# Designing a minibinder against Plasmodiidae DJ-1

The target is protein DJ-1 from Plasmodiidae.

Target sequence: MSGKKTALVAVASGSEDVEYITVVDVLRRAGVHVTTASVEKSEQVCLQSKNVVLADTTISKVRNNIYDVLVIPGGMKGSNTISECSEFIDMLKEQKANNRLYAAICAAPETVLDRHSLIDDVEAVAYPSFERNFKHIGKGRVCVSKNCITSVGPGSAVEFGLKIVEHLLGRQVALSLASGFLLHPAVTF

Starting binder sequence: SRERERMLRILERLKRILQREVDYIKEIMMDSDLDDPVDMNKLQFKLRQLDRAIDEVEELMEEVRA

Predicted complex (target, then binder):
Amino acid sequence: MSGKKTALVAVASGSEDVEYITVVDVLRRAGVHVTTASVEKSEQVCLQSKNVVLADTTISKVRNNIYDVLVIPGGMKGSNTISECSEFIDMLKEQKANNRLYAAICAAPETVLDRHSLIDDVEAVAYPSFERNFKHIGKGRVCVSKNCITSVGPGSAVEFGLKIVEHLLGRQVALSLASGFLLHPAVTF
Amino acid sequence: SRERERMLRILERLKRILQREVDYIKEIMMDSDLDDPVDMNKLQFKLRQLDRAIDEVEELMEEVRA
Repeated sequence: MSGKKTALVAVASGSEDVEYITVVDVLRRAGVHVTTASVEKSEQVCLQSKNVVLADTTISKVRNNIYDVLVIPGGMKGSNTISECSEFIDMLKEQKANNRLYAAICAAPETVLDRHSLIDDVEAVAYPSFERNFKHIGKGRVCVSKNCITSVGPGSAVEFGLKIVEHLLGRQVALSLASGFLLHPAVTF
Repeated sequence: SRERERMLRILERLKRILQREVDYIKEIMMDSDLDDPVDMNKLQFKLRQLDRAIDEVEELMEEVRA
């Protein structure tokens, strides 16, 4: 409990399967205490490719908790539902205001972060076409700017999770995890 | 030059047409009746094609400006 890093990963029906599961898996392997939270009334969600999962809790039950990182998976429908959850958006605004880490992947940098003016002062990336109206378009498959980490899509989900691990726990922890995960040697993060 | 300015206006119009198609595909992706992963993948592929086309138009605009 004390000294352990904590993460909240939001999820909704229509969230991208690879992005959601991968970030949870990578963070948990790193020793981060991960809470998965549905933004809907039910803990049960049907992901974009029809995998039915149970989140640990709902946002309404954890809205007053503080986490070292808030993480938002993509999926067009899922990320839009997350964007409409005012309780979670308030948590994101507090996260940014207190210089704590927040992270989004695929469509979510646009549908959640940009839509709520959370990246006006940082560089960010997104799934192709979603980044075109960002005030500061970042580069690469994963972009770190101040306390914001963004990534491009399901093919970069492992890199995304590893970069979050690096930010929370350091480069050596992330490299050790990548080695044990058998990250393809051509992939760099 | 007047010719350069005319070419840029033509390219900007093409870019706007392509952008409107991108917006339309994103609206389809939000459709509550779309729940087949194969259909979603086809729409994402179309977004990639349109995004590449917009990149090409932007590159041409840069060449015209140079």

All structures here, and all verdicts on whether a replacement strengthens, weakens or maintains binding, are computed rather than measured.

## Round 1: K26Y

In the starting design, our first reference, K26 on the binder's first helix lies against target M76 and F130 and hydrogen-bonds to target S129. What happens when K26Y puts an aromatic ring there?

The result is a large predicted loss, and the binder no longer settles into a reliable position. A bulky, neutral ring probably cannot reproduce the fit and hydrogen bonding of the slender lysine. K26 stays.

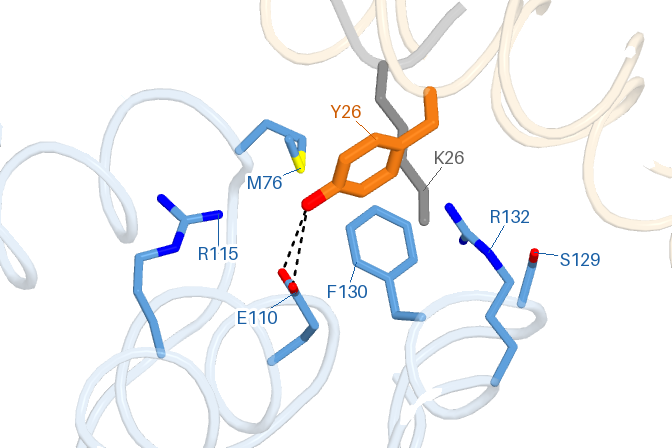
K26Y, with the old side chain in gray, the new one in orange and target residues, including M76, S129 and F130, in blue. These views use one predicted model apiece and draw its polar contacts as dashes; the text counts only contacts that most of the models share.

## Round 2: R20A

Binder R20, also on the first helix, makes no lasting contact with the target. Does trimming it with R20A matter?

Predicted binding is essentially unchanged. Alanine does not engage the target either, which suggests that this position contributes little to the interface. The reference keeps R20.

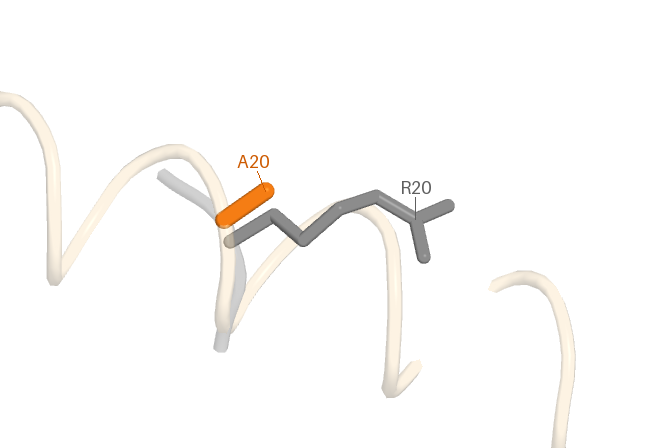
R20A, with no target residue near enough to be drawn.

## Round 3: M40I

On the binder's second helix, M40 only grazes target Q48. How does the shorter, branched side chain of M40I fare?

The calculation favors it, and this design becomes the reference. I40 rests against target Q48, while binder Q44 gains a contact with target Y127 and binder R48 a hydrogen bond to it. The stiffer isoleucine may offer a better-defined nonpolar surface that helps seat the helix.

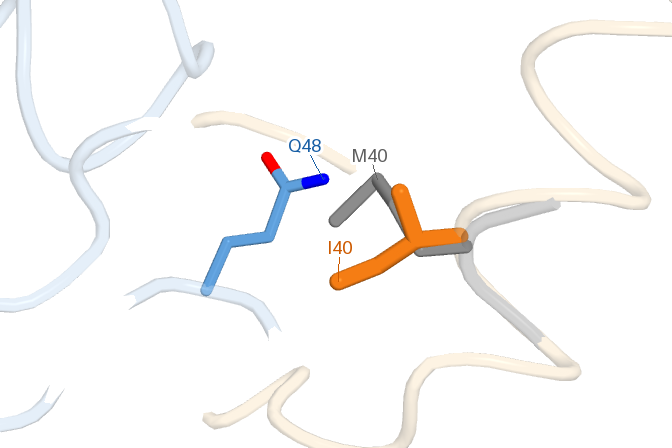
M40I beside target Q48.

## Round 4: K26L

Binder K26 now touches target M76, S129 and F130 and hydrogen-bonds to the S129 backbone. With methionine and phenylalanine as neighbors, would the nonpolar K26L suit the site?

It is strongly disfavored by the calculation, which finds no dependable arrangement for the complex. Leucine lacks both the reach and the amino group of lysine, so nonpolar contact alone appears insufficient. The reference stands.

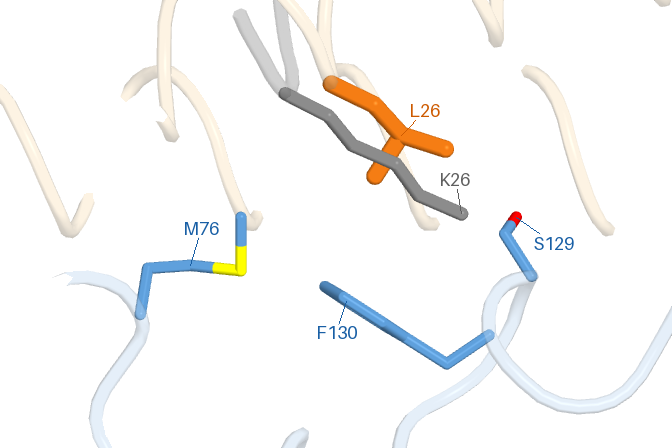
K26L among target M76, S129 and F130.

## Round 5: K26R

Can K26R, which keeps a long, positively charged side chain, stand in for the binder lysine against target M76, S129 and F130?

A large loss is predicted, so lysine remains. Arginine touches target F130 and forms a salt bridge with target E110, but gives up M76 and S129. Binder R48 also loses its hydrogen bond to target Y127. Charge seems not to be enough, perhaps because the broad guanidinium group cannot sit where lysine's compact tip does.

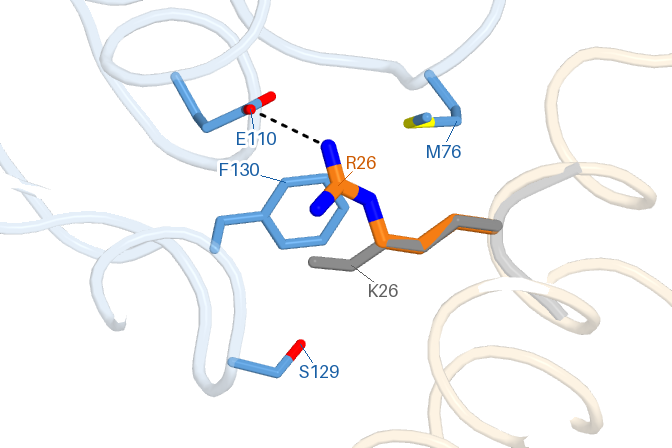
K26R with target M76, E110, S129 and F130.

## Round 6: R48K

R48, on the binder's second helix, leans on target Y127 and P128 and hydrogen-bonds to Y127. What does the opposite exchange, R48K, do here?

The calculation rates the two about equally, and R48 stays. Lysine retains only the contact with target P128, suggesting that arginine's interactions with Y127 add little.

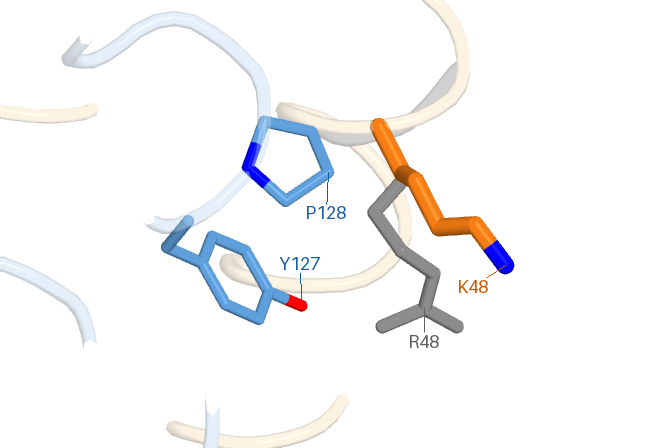
R48K beside target Y127 and P128.

## Round 7: D35A/D51E

D35, in the binder's loop, forms a salt bridge with target K50. D51, on its second helix, fits against target P128 and S129, hydrogen-bonds to the S129 backbone and pairs with target R132. What follows from D35A/D51E?

The pair brings a large predicted loss and is dropped. A35 has only a backbone hydrogen bond to target K50. E51 keeps the R132 salt bridge and remains near the like-charged target E131, but loses P128, S129 and the backbone hydrogen bond to R132. Binder Q19 gains a hydrogen bond to target R132, while the binder's D55 salt bridge and R48 hydrogen bond disappear. The missing loop charge, the longer acid or both could be responsible.

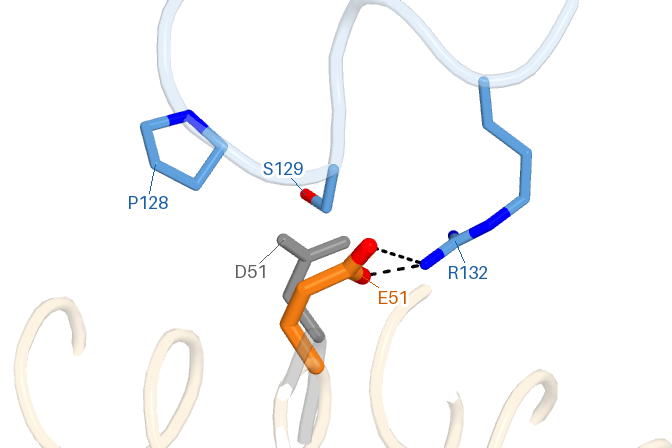
D51E with target P128, S129 and R132.

## Round 8: L47F

L47, on the binder's second helix, contacts target F130. Is there anything to gain from the aromatic ring of L47F?

Predicted binding holds level, and leucine is retained. F47 reaches target Y127 as well as F130, but binder K26 trades target S129 for a salt bridge with E110, among other shifts. The gains and losses may simply cancel.

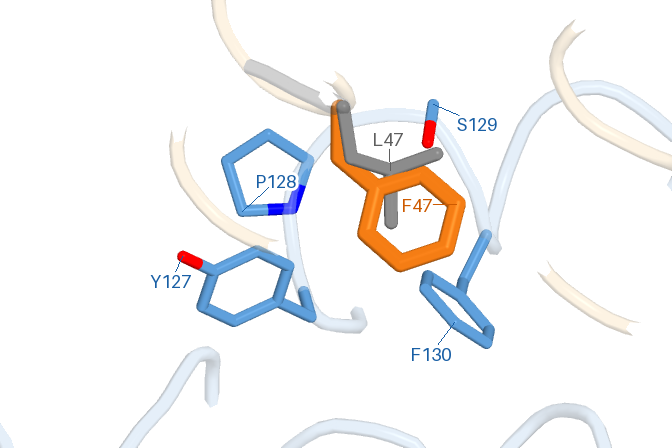
L47F with target Y127, P128, S129 and F130.

## Round 9: I40N

Binder I40 rests against target Q48, a polar residue. Would the amide of I40N make a suitable partner?

The calculation strongly disfavors it and cannot place the binder with any certainty. The site probably needs a nonpolar surface against the glutamine, whereas asparagine is costly to remove from water unless its hydrogen bonds line up. I40 stays.

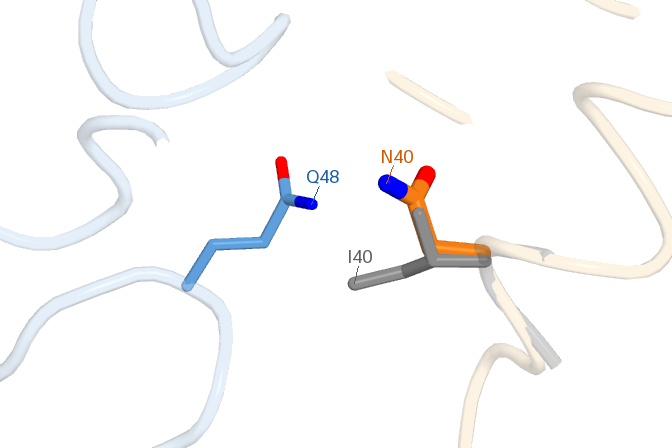
I40N laid onto the earlier design's pose, beside target Q48.

## Round 10: Q44M

Q44, on the binder's second helix, lies against target Y127. What if Q44M exchanges its amide for a thioether?

This gives a predicted gain and a new reference. M44 keeps the Y127 contact, binder D31 and L34 gain backbone hydrogen bonds to target K77, and binder D51 is no longer close to the like-charged target E131. Flexible, nonpolar methionine plausibly suits the tyrosine ring better than glutamine does.

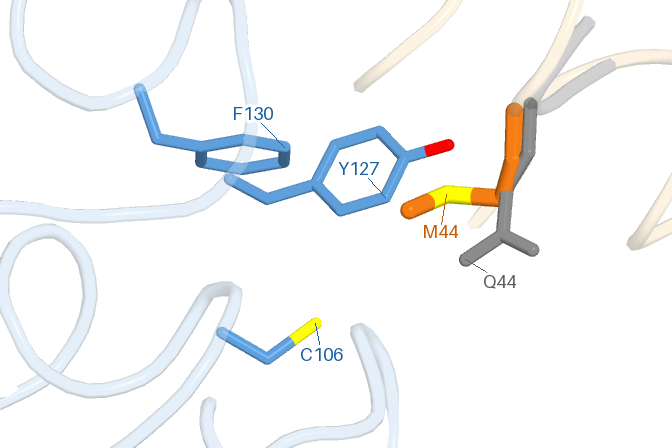
Q44M with target C106, Y127 and F130.

## Round 11: D55Y

Farther along the binder's second helix, D55 forms a salt bridge with target R132. How does the complex respond to D55Y?

The prediction hardly moves, and D55 is kept. Tyrosine only brushes R132, and binder D51 is again near target E131. The salt bridge may be dispensable because binder D51 and E58 also pair with that arginine.

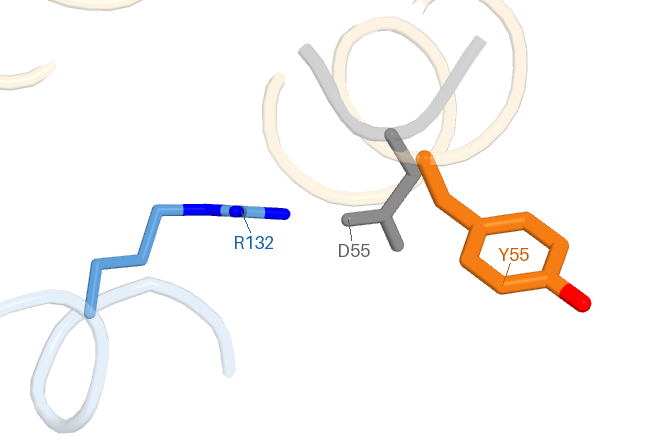
D55Y beside target R132.

## Round 12: K26P

Binder K26 still spans target M76, S129 and F130. Can the first helix accommodate K26P?

The predicted loss is large, with no trustworthy placement of the binder, so the reference is unchanged. Proline cannot supply lysine's hydrogen bond to target S129 and, lacking a backbone amide hydrogen, may also distort the helix.

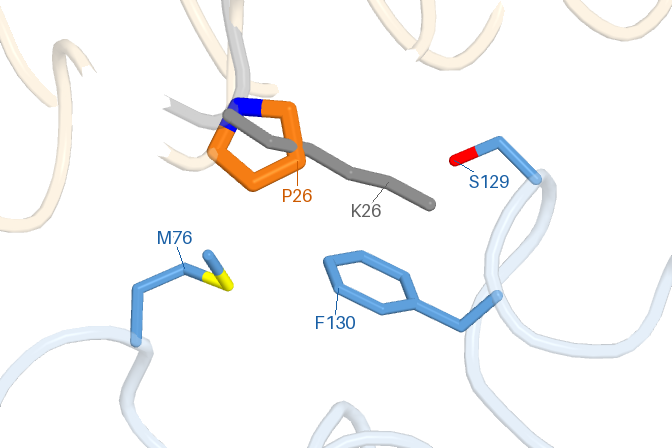
K26P laid onto the earlier design's pose, with target M76, S129 and F130.

## Round 13: L34Y

In the binder's loop, L34 hydrogen-bonds through its backbone to target K77. Does L34Y make a difference?

It is neutral in the calculation and is not carried forward. Y34 makes the same bond, and an interaction through the backbone probably depends little on which of these side chains is attached.

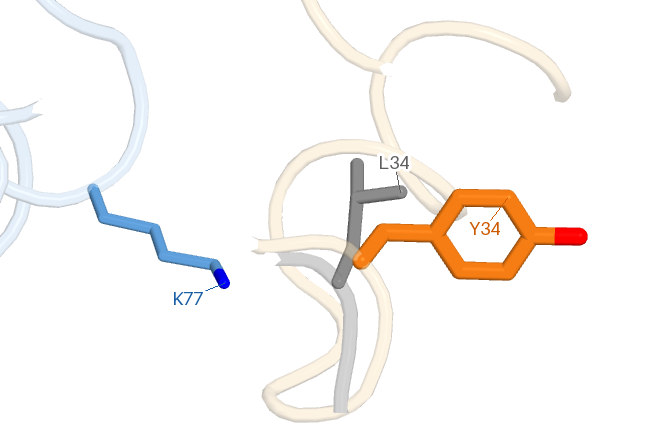
L34Y beside target K77.

## Round 14: S32E/R48Y

In the current reference, binder loop residue S32 makes only glancing contact with target K77, as does binder R48 with target P128. What comes of S32E/R48Y?

The combination is favored by the calculation and becomes the reference. Y48 sits against P128, while E32 still only skims K77. Aromatic rings often pair well with proline, and glutamate could attract the lysine from a distance, but neither replacement is tested alone, so neither can take the credit.

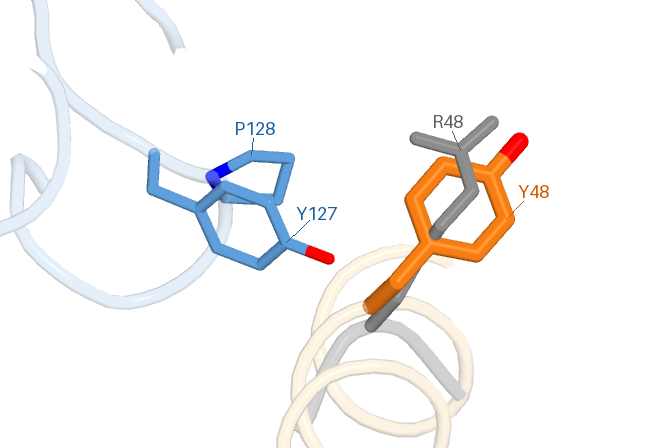
R48Y with target Y127 and P128.

## Round 15: L47Y

Binder L47 still contacts target F130, and phenylalanine is tolerated here in round 8. What about L47Y?

The calculation returns a large loss, and L47 stays. Like phenylalanine, tyrosine touches target Y127 and F130 and costs binder K26 its hydrogen bond to target S129, so those contacts do not explain the difference. The added hydroxyl may be poorly accommodated, although the reference has also changed since round 8.

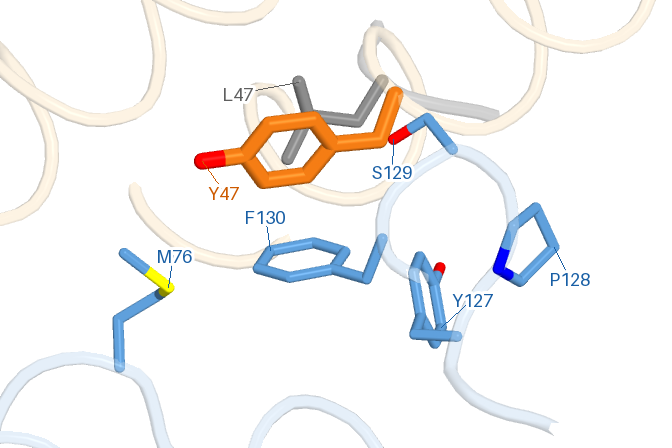
L47Y with target M76, Y127, P128, S129 and F130.

## Round 16: M30A/Y48Q

M30, on the binder's first helix, lies across target M76, K77 and N80, while binder Y48 covers target P128. Where does M30A/Y48Q lead?

It leads to a predicted loss, and neither replacement is kept. A30 scarcely reaches M76 and N80, whereas Q48 contacts target Y127 and P128 and hydrogen-bonds to Y127. A backbone bond to target K77 shifts from binder D31 to E32. Losing methionine's bulk is a plausible cause, but its effect cannot be separated from losing the ring.

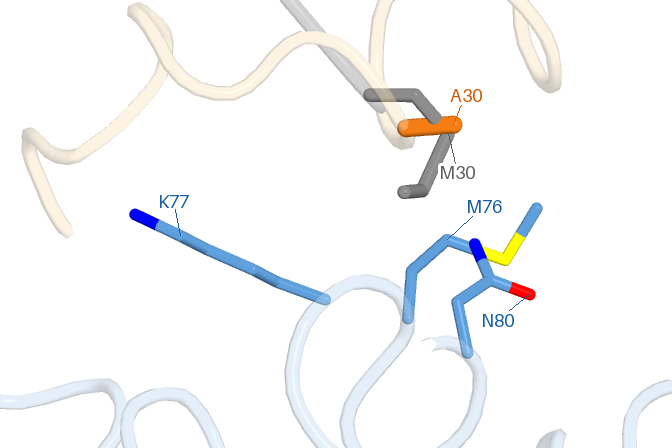
M30A with target M76, K77 and N80.

## Round 17: D51S

Binder D51 touches target P128 and S129, hydrogen-bonds to the S129 backbone and forms a salt bridge with target R132. Can the small, uncharged side chain of D51S do the job?

Predicted binding is about the same, and the reference keeps D51. Serine preserves contact with P128 and S129 and hydrogen-bonds to R132. Binder L47 gains contacts with target S129, and binder Y48 with target Y127. A short polar side chain seems sufficient here, even without a charge.

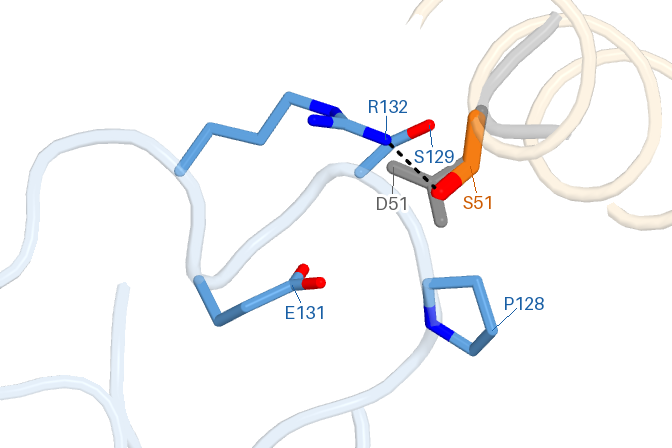
D51S with target P128, S129, E131 and R132.

## The final design and what the target asks of it

The best design overall is the reference from round 14. It carries S32E/M40I/Q44M/R48Y and shows a large predicted gain over the start, with a confidently modelled interface.

Final binder sequence: SRERERMLRILERLKRILQREVDYIKEIMMDEDLDDPVDINKLMFKLYQLDRAIDEVEELMEEVRA

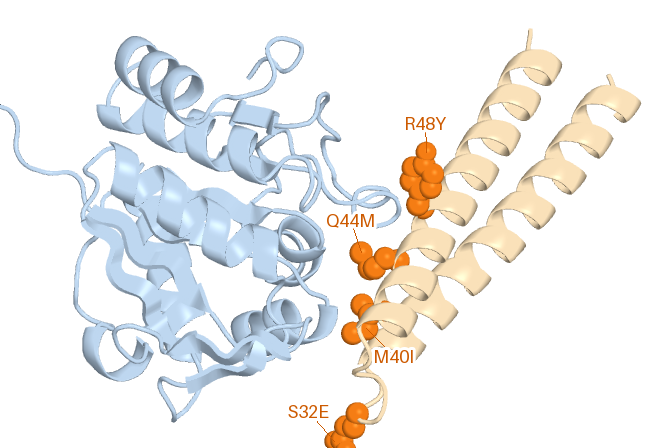
The whole final complex, with the target in pale blue, the binder in pale orange and the side chains that differ from the start as orange spheres.

On the binder's first helix, the predictions favor lysine at 26, lying against target M76 and F130 and bonding to the S129 backbone. Binder M29 and M30 add nonpolar contact around target M76. The binder's loop holds target K77 through its backbone and target K50 through D35. Keeping M30 and D35 is prudent, though each is replaced only as part of a pair.

On the second helix, the predictions favor isoleucine at 40 against target Q48, methionine at 44 against target Y127, and leucine or phenylalanine at 47 against target F130. Tyrosine at 48, over target P128, is favored together with binder E32. Binder D51, I54, D55 and E58 gather around target R132, although the charge at either 51 or 55 can be spared.

The calculations argue against tyrosine, leucine, arginine or proline at binder position 26, asparagine at 40, tyrosine at 47, and the pairs D35A/D51E and M30A/Y48Q. Above all, they favor a precisely placed lysine supported by well-fitted nonpolar side chains on the neighboring helix.